The target was a bacterial DUF1007 family protein.

Target sequence: MPTACRQYLCAALTGLLLMFAPRAAQAHPHAFIDVETRVMFNAEGAVIGLREEWLFDPLYTAFALYDFDNDAPDFQDRINDLMAENLSNLGDYDLFTEIEAGGKPVTFGPPENTSTNIIDDRLIMRFTLMFDQPVTLSGSGDDAKLVYKIFDPTYYIQMRHSLDDGRIFLDNAPEGCTSKLVEPNPTTEQIFMAADLDRNAEAPEGLGRLFSEVVTITCPTGSNG

Starting minibinder: MDERYFRRHFRYVLELAETGLARQAFKELMEFVEEHGHKFSMAEYKQAQAALQVIQKKIKEEK

The predicted pose of the binder on its target:
């Protein structure tokens, strides 16, 4: 029996449920997000945060906003509320974001500086993850690298940087800092396994990692000058 | 999901869009996605996206 509460849960949670889909039916992606990332440096050359833009596919957007009136005066407030709820719920999953420096996890606070827009029938969500401590990329080898991944562990949502070129930016970076994106390279068997999973079977834990991109940021030694 | 059922539905909604009933096509597609979208293969999901793009273009052309 539909109720006003159930209807609002369906509209708001439909967008959310596609991200947090029930455990039994998530063998292959049911939504696509194009991401853009900005690595933020402070004046001392340390990394202080990661800004993310999530551009949802058109079908997900249309479905998530199906019951919204685009011409209503409160439309912007309603999509802001939807995305704020989504960001809050994704906190339990670290906003699908893993960050390491020198092989050690980098922790960050809740999302900040959020915005939500619609461009060309696609929902865009932007937010910043400020690191709990600035990260200095010093030394050589692994100690000079920042590594991050943005992926849904259940592989219900496929997330990737834009295909046209790398959508990875280094804001205020010391001269010589570079980024490298490595696309996932799952085996043919892993691809078939993901495609063949029974709709009622649980996806293997961490399935989405097999299909995640890896971004590495490297800065030259002695870049304090 | 059942490929014949999927293809018949999407032929139907595209015909609605082409015959001036694009807003109805949109409604039908969204209801189909709500009921069956969890069963879509990746190929079916992409076909639904393509159909949606046709429908949305037709809606913008209807003035």
């Amino acid at each position: 029996m539909p109720t006003a509460c159930r209807q609002y849960l369906c509209a708001a949670l439909t967008g959310l449920l596609l991200m947090f889909a029930p455990r039994a039916a998530q063998a292959h992606p049911h939504a696509f997000i194009d991401v853009e990332t900005r690595v933020m440096f402070n004046a001392e050359g340390a990394v202080i945060g990661l800004r993310e833009e999530w551009l949802f596919d058109p079908l997900y957007t249309a479905f998530a906003l199906y019951d919204f009136d685009n011409d209503a005066p409160d439309f912007q407030d309603r999509i802001n509320d939807l995305m704020a709820e989504n960001l809050s719920n994704l906190g339990d999953y670290d906003l699908f974001t893993e960050i390491e420096a020198g092989g050690k996890p980098v922790t960050f606070g809740p999302p900040e500086n959020t915005s939500t827009n619609i461009i060309d029938d696609r929902l865009i969500m932007r937010f910043t993850l400020m690191f709990d401590q600035p990260v200095t990329l010093s030394g050589s080898g692994d100690d000079a690298k920042l590594v991050y991944k943005i992926f849904d562990p259940t592989y219900y949502i496929q997330m990737r940087h834009s295909l046209d070129d790398g959508r990875i930016f280094l804001d205020n970076a010391p001269e010589g800092c570079t980024s490298k994106l490595v696309e996932p390279n799952p085996t043919t068997e892993q691809i078939f396994m993901a495609a063949d999973l029974d709709r009622n079977a649980e996806a293997p834990e961490g399935l989405g990692r097999l299909f995640s991109e890896v971004v590495t940021i490297t800065c030259p030694t002695g870049s304090n000058g | 999901m059942d490929e014949r059922y999927f293809r018949r539905h999407f032929r139907y909604v595209l015909e609605l869009a082409e015959t001036g009933l694009a807003r109805q096509a949109f409604k039908e597609l969204m209801e189909f996605v709500e009921e069956h979208g969890h069963k879509f293969s990746m190929a079916e999901y992409k076909q639904a996206q393509a159909a949606l793009q046709v429908i949305q273009k037709k809606i913008k052309e209807e003035k």

Every structure and every effect on binding described here came from computation, and none from an experiment.

Binding after S41Q/Q53M was predicted to be weaker than for the starting design, which served as the template. Binder S41, in the loop between the second and third helices, had grazed target H28, and Q53, on the third helix, had grazed target P58. Both swaps added bulk at the edge of the interface, and the candidate could not be placed reliably on the target. Such faint original contacts did not explain the loss.

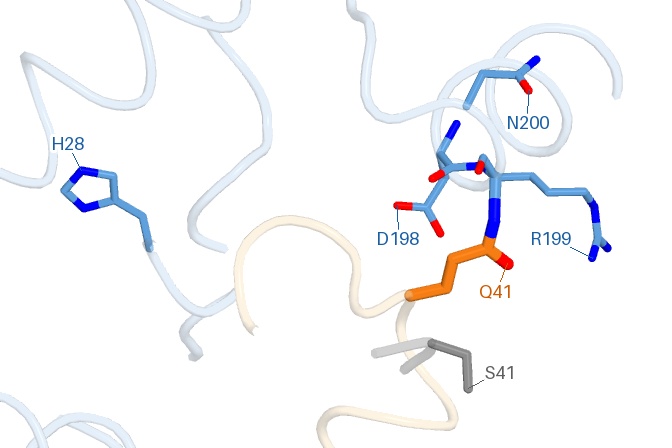
S41Q near target H28, D198, R199 and N200, with the old side chain in gray, the new one in orange and target residues in blue. In every panel, a dashed line is a polar contact in that particular model; only those that persist from model to model count as bonds in the text.

When F40L/Y45D was introduced, the computed verdict for binding was impairment. Binder loop position 40 kept its backbone hydrogen bond to target H28. Y45, on the third helix, had lain against target H30, A31, F32, D57 and L59, hydrogen bonding to D57 and the H30 backbone. D45 reached only target H30. The binder shifted, and although new hydrogen bonds formed elsewhere, its M42 left target P29 and F32. Aspartate was probably too short to replace the ring, and its charge ill suited to the neighborhood of target D57.

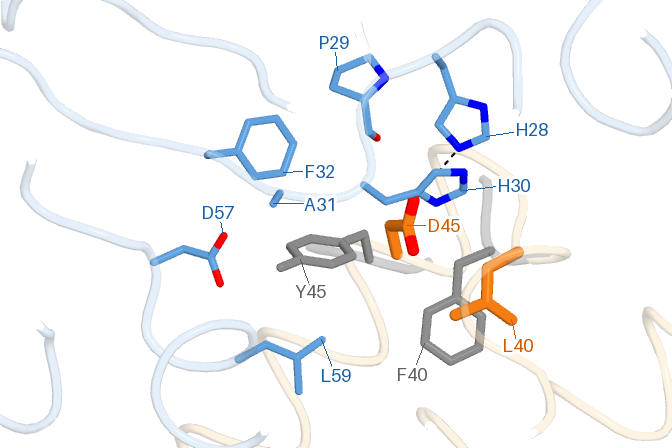
Y45D and F40L beside target H28, H30, F32, D57 and L59.

E31R/Q49V came out level with the template in the prediction and was not kept. Binder E31, on the second helix, had only brushed target Y66, and R31 found no lasting partner. On the third helix, V49 traded the glutamine's contact with target D57 for F32 and P58 while retaining L59, nonpolar company that suited valine. Gains elsewhere may have been offset by losses: binder Y45 gave up its hydrogen bond to the target H30 backbone, and binder K46 came near the like charge of target R160.

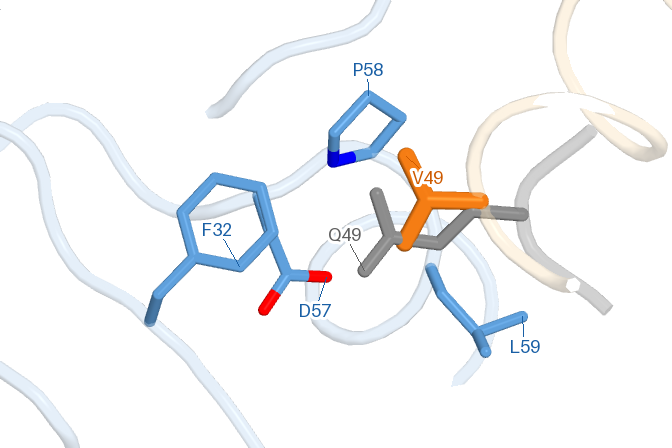
Q49V among target F32, D57, P58 and L59.

Modelled binding after M30I/K39L was weaker. Both positions lay on the binder's second helix, where M30 had nestled against target A62, F63 and Y66, and K39 had just reached target R199. No dependable arrangement of the complex emerged. A shorter, branched isoleucine may have fitted that aromatic patch less well than flexible methionine, though the two swaps were not separated.

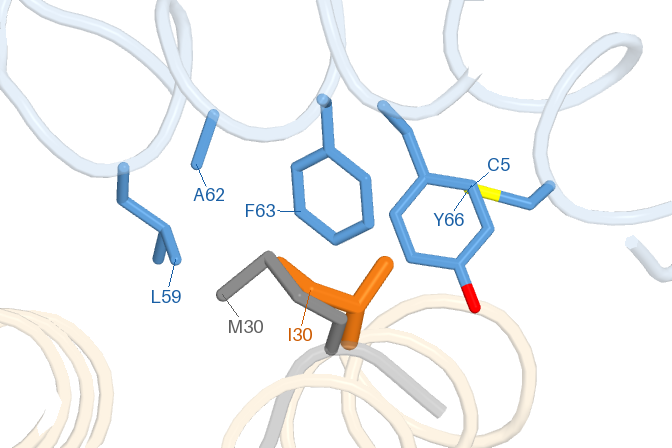
M30I facing target L59, A62, F63 and Y66.

For F26Y/M42N, the predicted verdict was impairment. On the binder's second helix, F26 had rested against target A62 and Y66, whereas Y26 held only Y66. At the start of the third helix, M42 had covered target P29 and F32, whereas N42 held only P29. Each swap thus added polarity and shed a nonpolar contact, which plausibly outweighed a new hydrogen bond from binder Y45 to the target Y60 backbone.

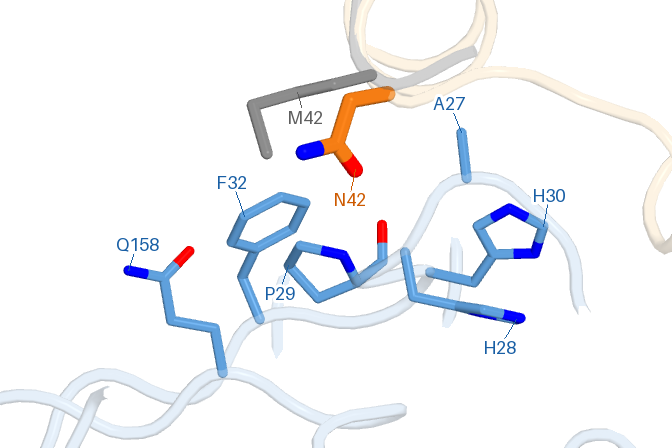
M42N near target H28, P29, H30 and F32.

L52M/K60S was expected to fall behind the template. Binder L52 had sat against P58, L59 and A62 on a target helix, and K60, near the binder's C terminus, had formed a salt bridge with target D121. The candidate's position on the target was uncertain. Serine could not supply the lysine's charge or reach, a likely cost, but the longer methionine may also have contributed.

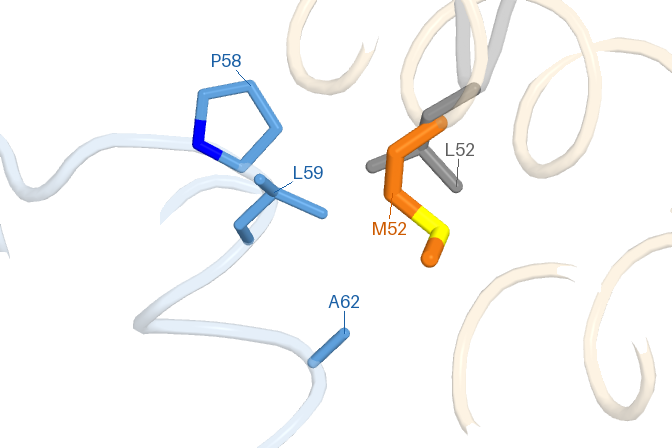
L52M opposite target P58, L59 and A62.

After F40Q/Q49E, computed binding was weaker. Binder F40 had hydrogen bonded to target H28 through its backbone, and Q49 had leaned on target D57 and L59. The model settled on no clear binding mode. Glutamate would have put a negative charge beside target D57, making repulsion a reasonable suspect, while losing the phenylalanine might have unsettled the binder's loop.

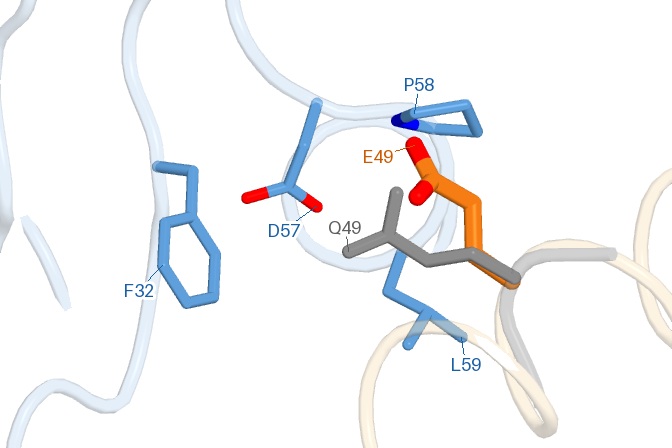
Q49E near target F32, D57, P58 and L59.

With F26A/K39R introduced, the predicted verdict was severe impairment. Alanine removed the binder ring that had met target A62 and Y66, and arginine kept a positive charge at a position close to target R199. The complex could not be modelled with confidence. Lost nonpolar surface may have mattered, but the effect could not be assigned to either swap alone.

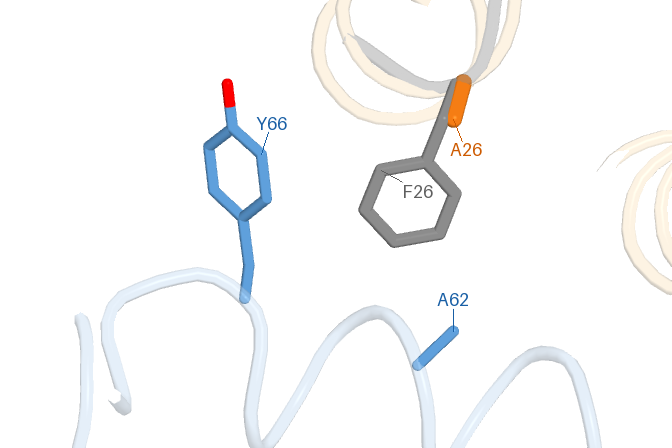
F26A with target A62 and Y66, the variant laid onto the earlier design's pose.

F26L/H38L was computed to be about level with the template, which stayed unchanged. Binder L26 had no persistent contact with the target. Near the end of the same helix, H38 had skimmed target H30, and L38 instead settled against target A27. That small nonpolar gain may have compensated for the missing ring, or the ring's contacts may have been worth little. Either way, binder position 26 did not strictly require phenylalanine.

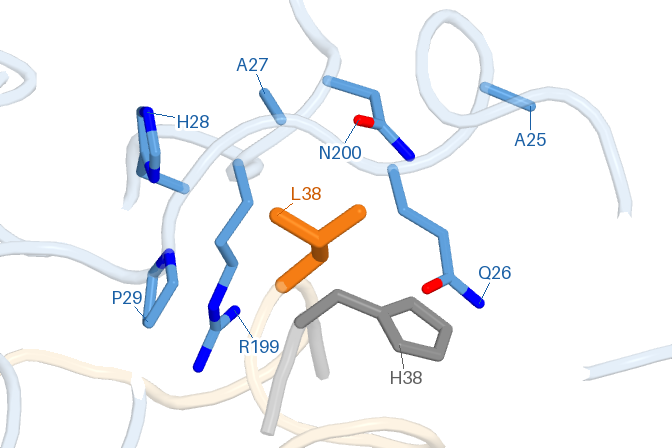
H38L beside target A27, H28, P29 and R199.

Binding after M30I/Q56L was predicted to be much weaker. The swaps replaced the binder methionine lying against target A62, F63 and Y66 and the third-helix glutamine touching target D121. Once again, a candidate carrying M30I had no trustworthy placement. The recurrence pointed toward a need for methionine's shape at that position, although it left the effect of Q56L unresolved.

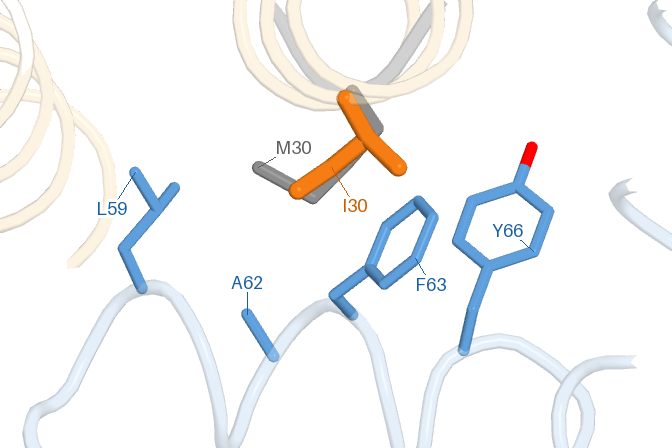
M30I next to target L59, A62, F63 and Y66.

The modelled verdict on K27Y/S41Y was impairment. Binder K27, on the second helix, had made only glancing contact with target Y66, while Y27 lay against it and hydrogen bonded to its backbone. In the binder loop, Y41 met target D198 in place of the serine's light touch on target H28. Binder Q49 lost contact with target D57, but otherwise the contacts looked richer and did not account for the result.

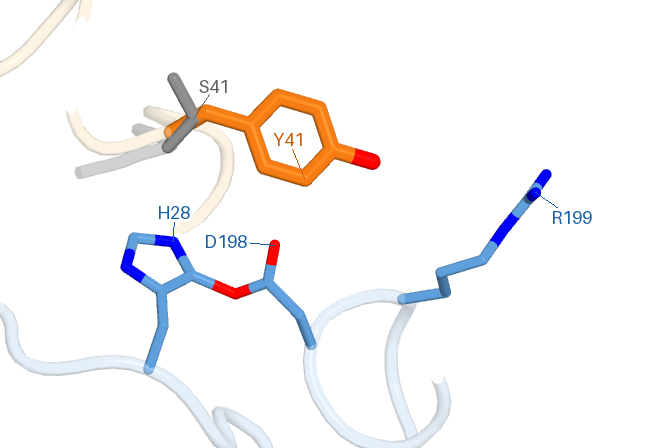
S41Y near target H28, D198 and R199.

E3D/E34K came out ahead of the template in the prediction and replaced it. Binder position 3, on the first helix, stayed clear of the target. On the second helix, K34 lay against target F63 as the glutamate had. Hydrogen bonds appeared elsewhere, from binder E31 to target Y66 and from binder Y45 to the target Y60 backbone. Lysine's long aliphatic stem and positive charge may have suited an aromatic neighbor, but neither swap was tested alone.

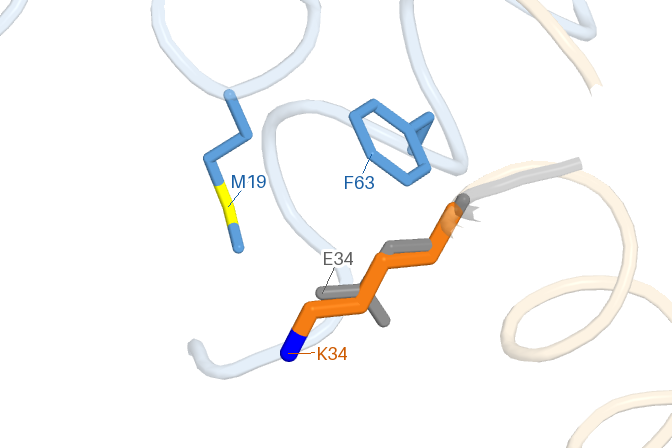
E34K with target M19 and F63.

Binding after L52V/Q56L was expected to be stronger, and both swaps joined the template. Binder V52 kept target P58 and L59 but let go of A62, and L56 stayed against target D121. Along the same helix, binder A48 gained contact with target L59 and Q53 with target P58. The compact valine may have let this helix seat more closely, consistent with the poorer showing of the candidate carrying methionine there. Q56L had also been part of a large predicted loss, so its presence here added to the suspicion on its earlier partner, M30I.

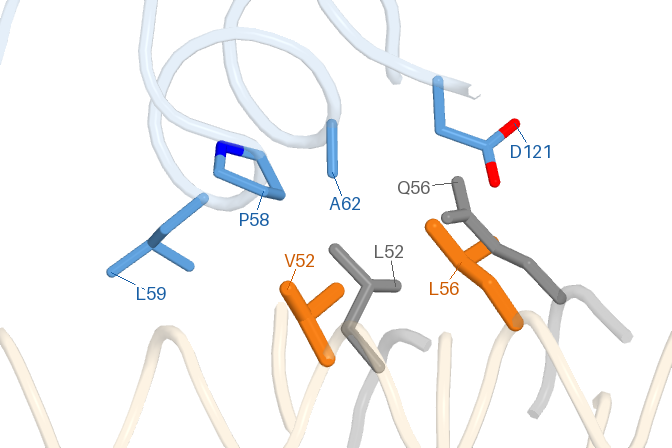
L52V and Q56L facing target P58, L59, A62 and D121.

When A48G/Q49I was introduced, the computed verdict was improvement, and the candidate became the template. Binder G48 retained only a trace of the alanine's contact with target L59. Binder Q49, by then touching target D57, P58 and L59, gave way to an isoleucine that met F32, D57 and P58. A nonpolar side chain reaching the target's F32 ring seemed a plausible source of the gain. Valine had reached it too in a candidate that only broke even, so isoleucine's extra length or the accompanying swaps probably mattered.

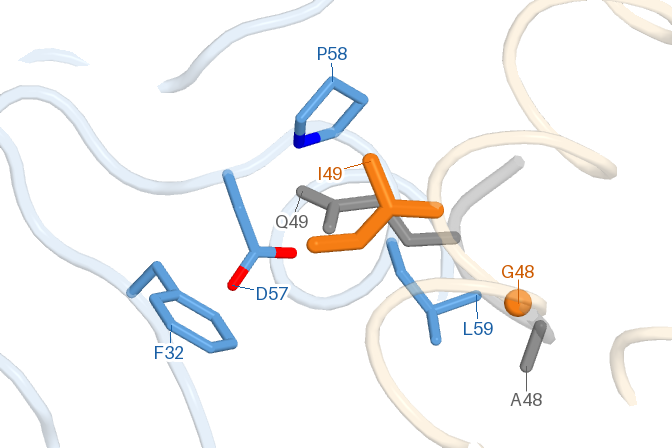
Q49I and A48G beside target F32, D57, P58 and L59.

E31D/E44S was predicted to come out level with the template and was not adopted. Binder D31 was marginal to target Y66, as E31 had become by this stage. On the third helix, S44 gave up the glutamate's salt bridge with target R199 and found no regular partner. The even outcome suggested that this bridge contributed little, as is common for charge pairs exposed to water.

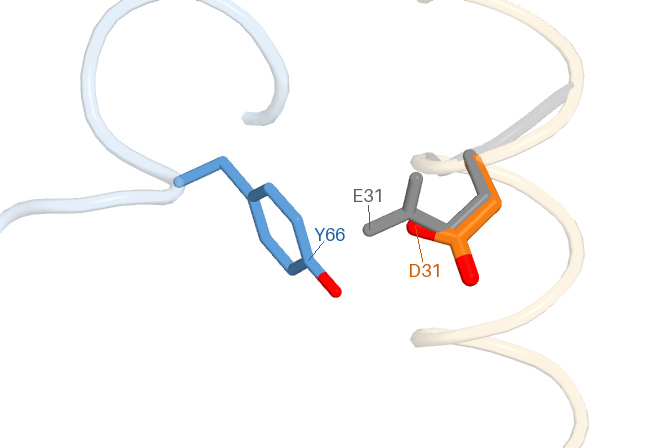
E31D near target Y66, with the old binder laid onto the new pose.

The best design overall carried E3D/E34K/A48G/Q49I/L52V/Q56L. It was predicted to bind far better than the starting design, with a confidently modelled interface.

Final sequence: MDDRYFRRHFRYVLELAETGLARQAFKELMEFVKEHGHKFSMAEYKQGIAAVQVILKKIKEEK

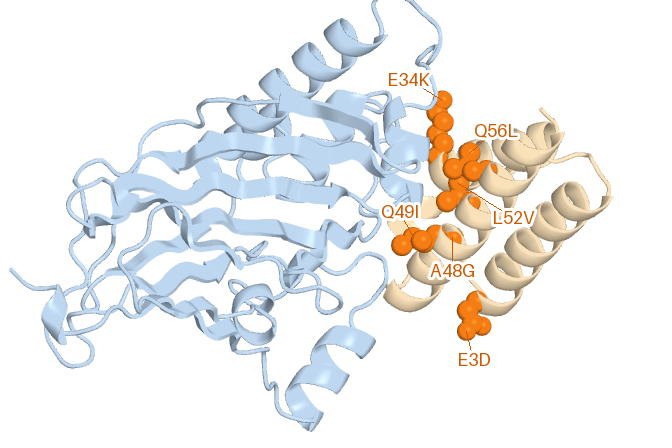
The whole final complex, with the target in pale blue, the binder in pale orange and side chains that differ from the start as orange spheres.

The predictions favored a binder that covered two largely nonpolar areas of the target. At target A62, F63 and Y66, they favored flexible methionine at binder position 30, supported by F26, V33 and the stem of K34. Across target P29 to F32 and D57 to L59, they favored tyrosine at binder position 45, whose ring supplied broad contact while it hydrogen bonded to target D57 and nearby backbone. Around it, the preferred binder side chains were nonpolar: methionine at 42, isoleucine at 49 and compact valine at 52. At target D121, the best design paired binder L56 with the positive charge of K60, whereas the bridge from binder E44 to target R199 appeared dispensable.

Since the swaps came in pairs, the warnings were also inferences. The predictions disfavored candidates with an acidic binder residue at 45 or 49 near target D57, isoleucine at 30, alanine at 26, more polar replacements at 26 and 42, a bulkier residue at loop position 41, or no positive charge at 60.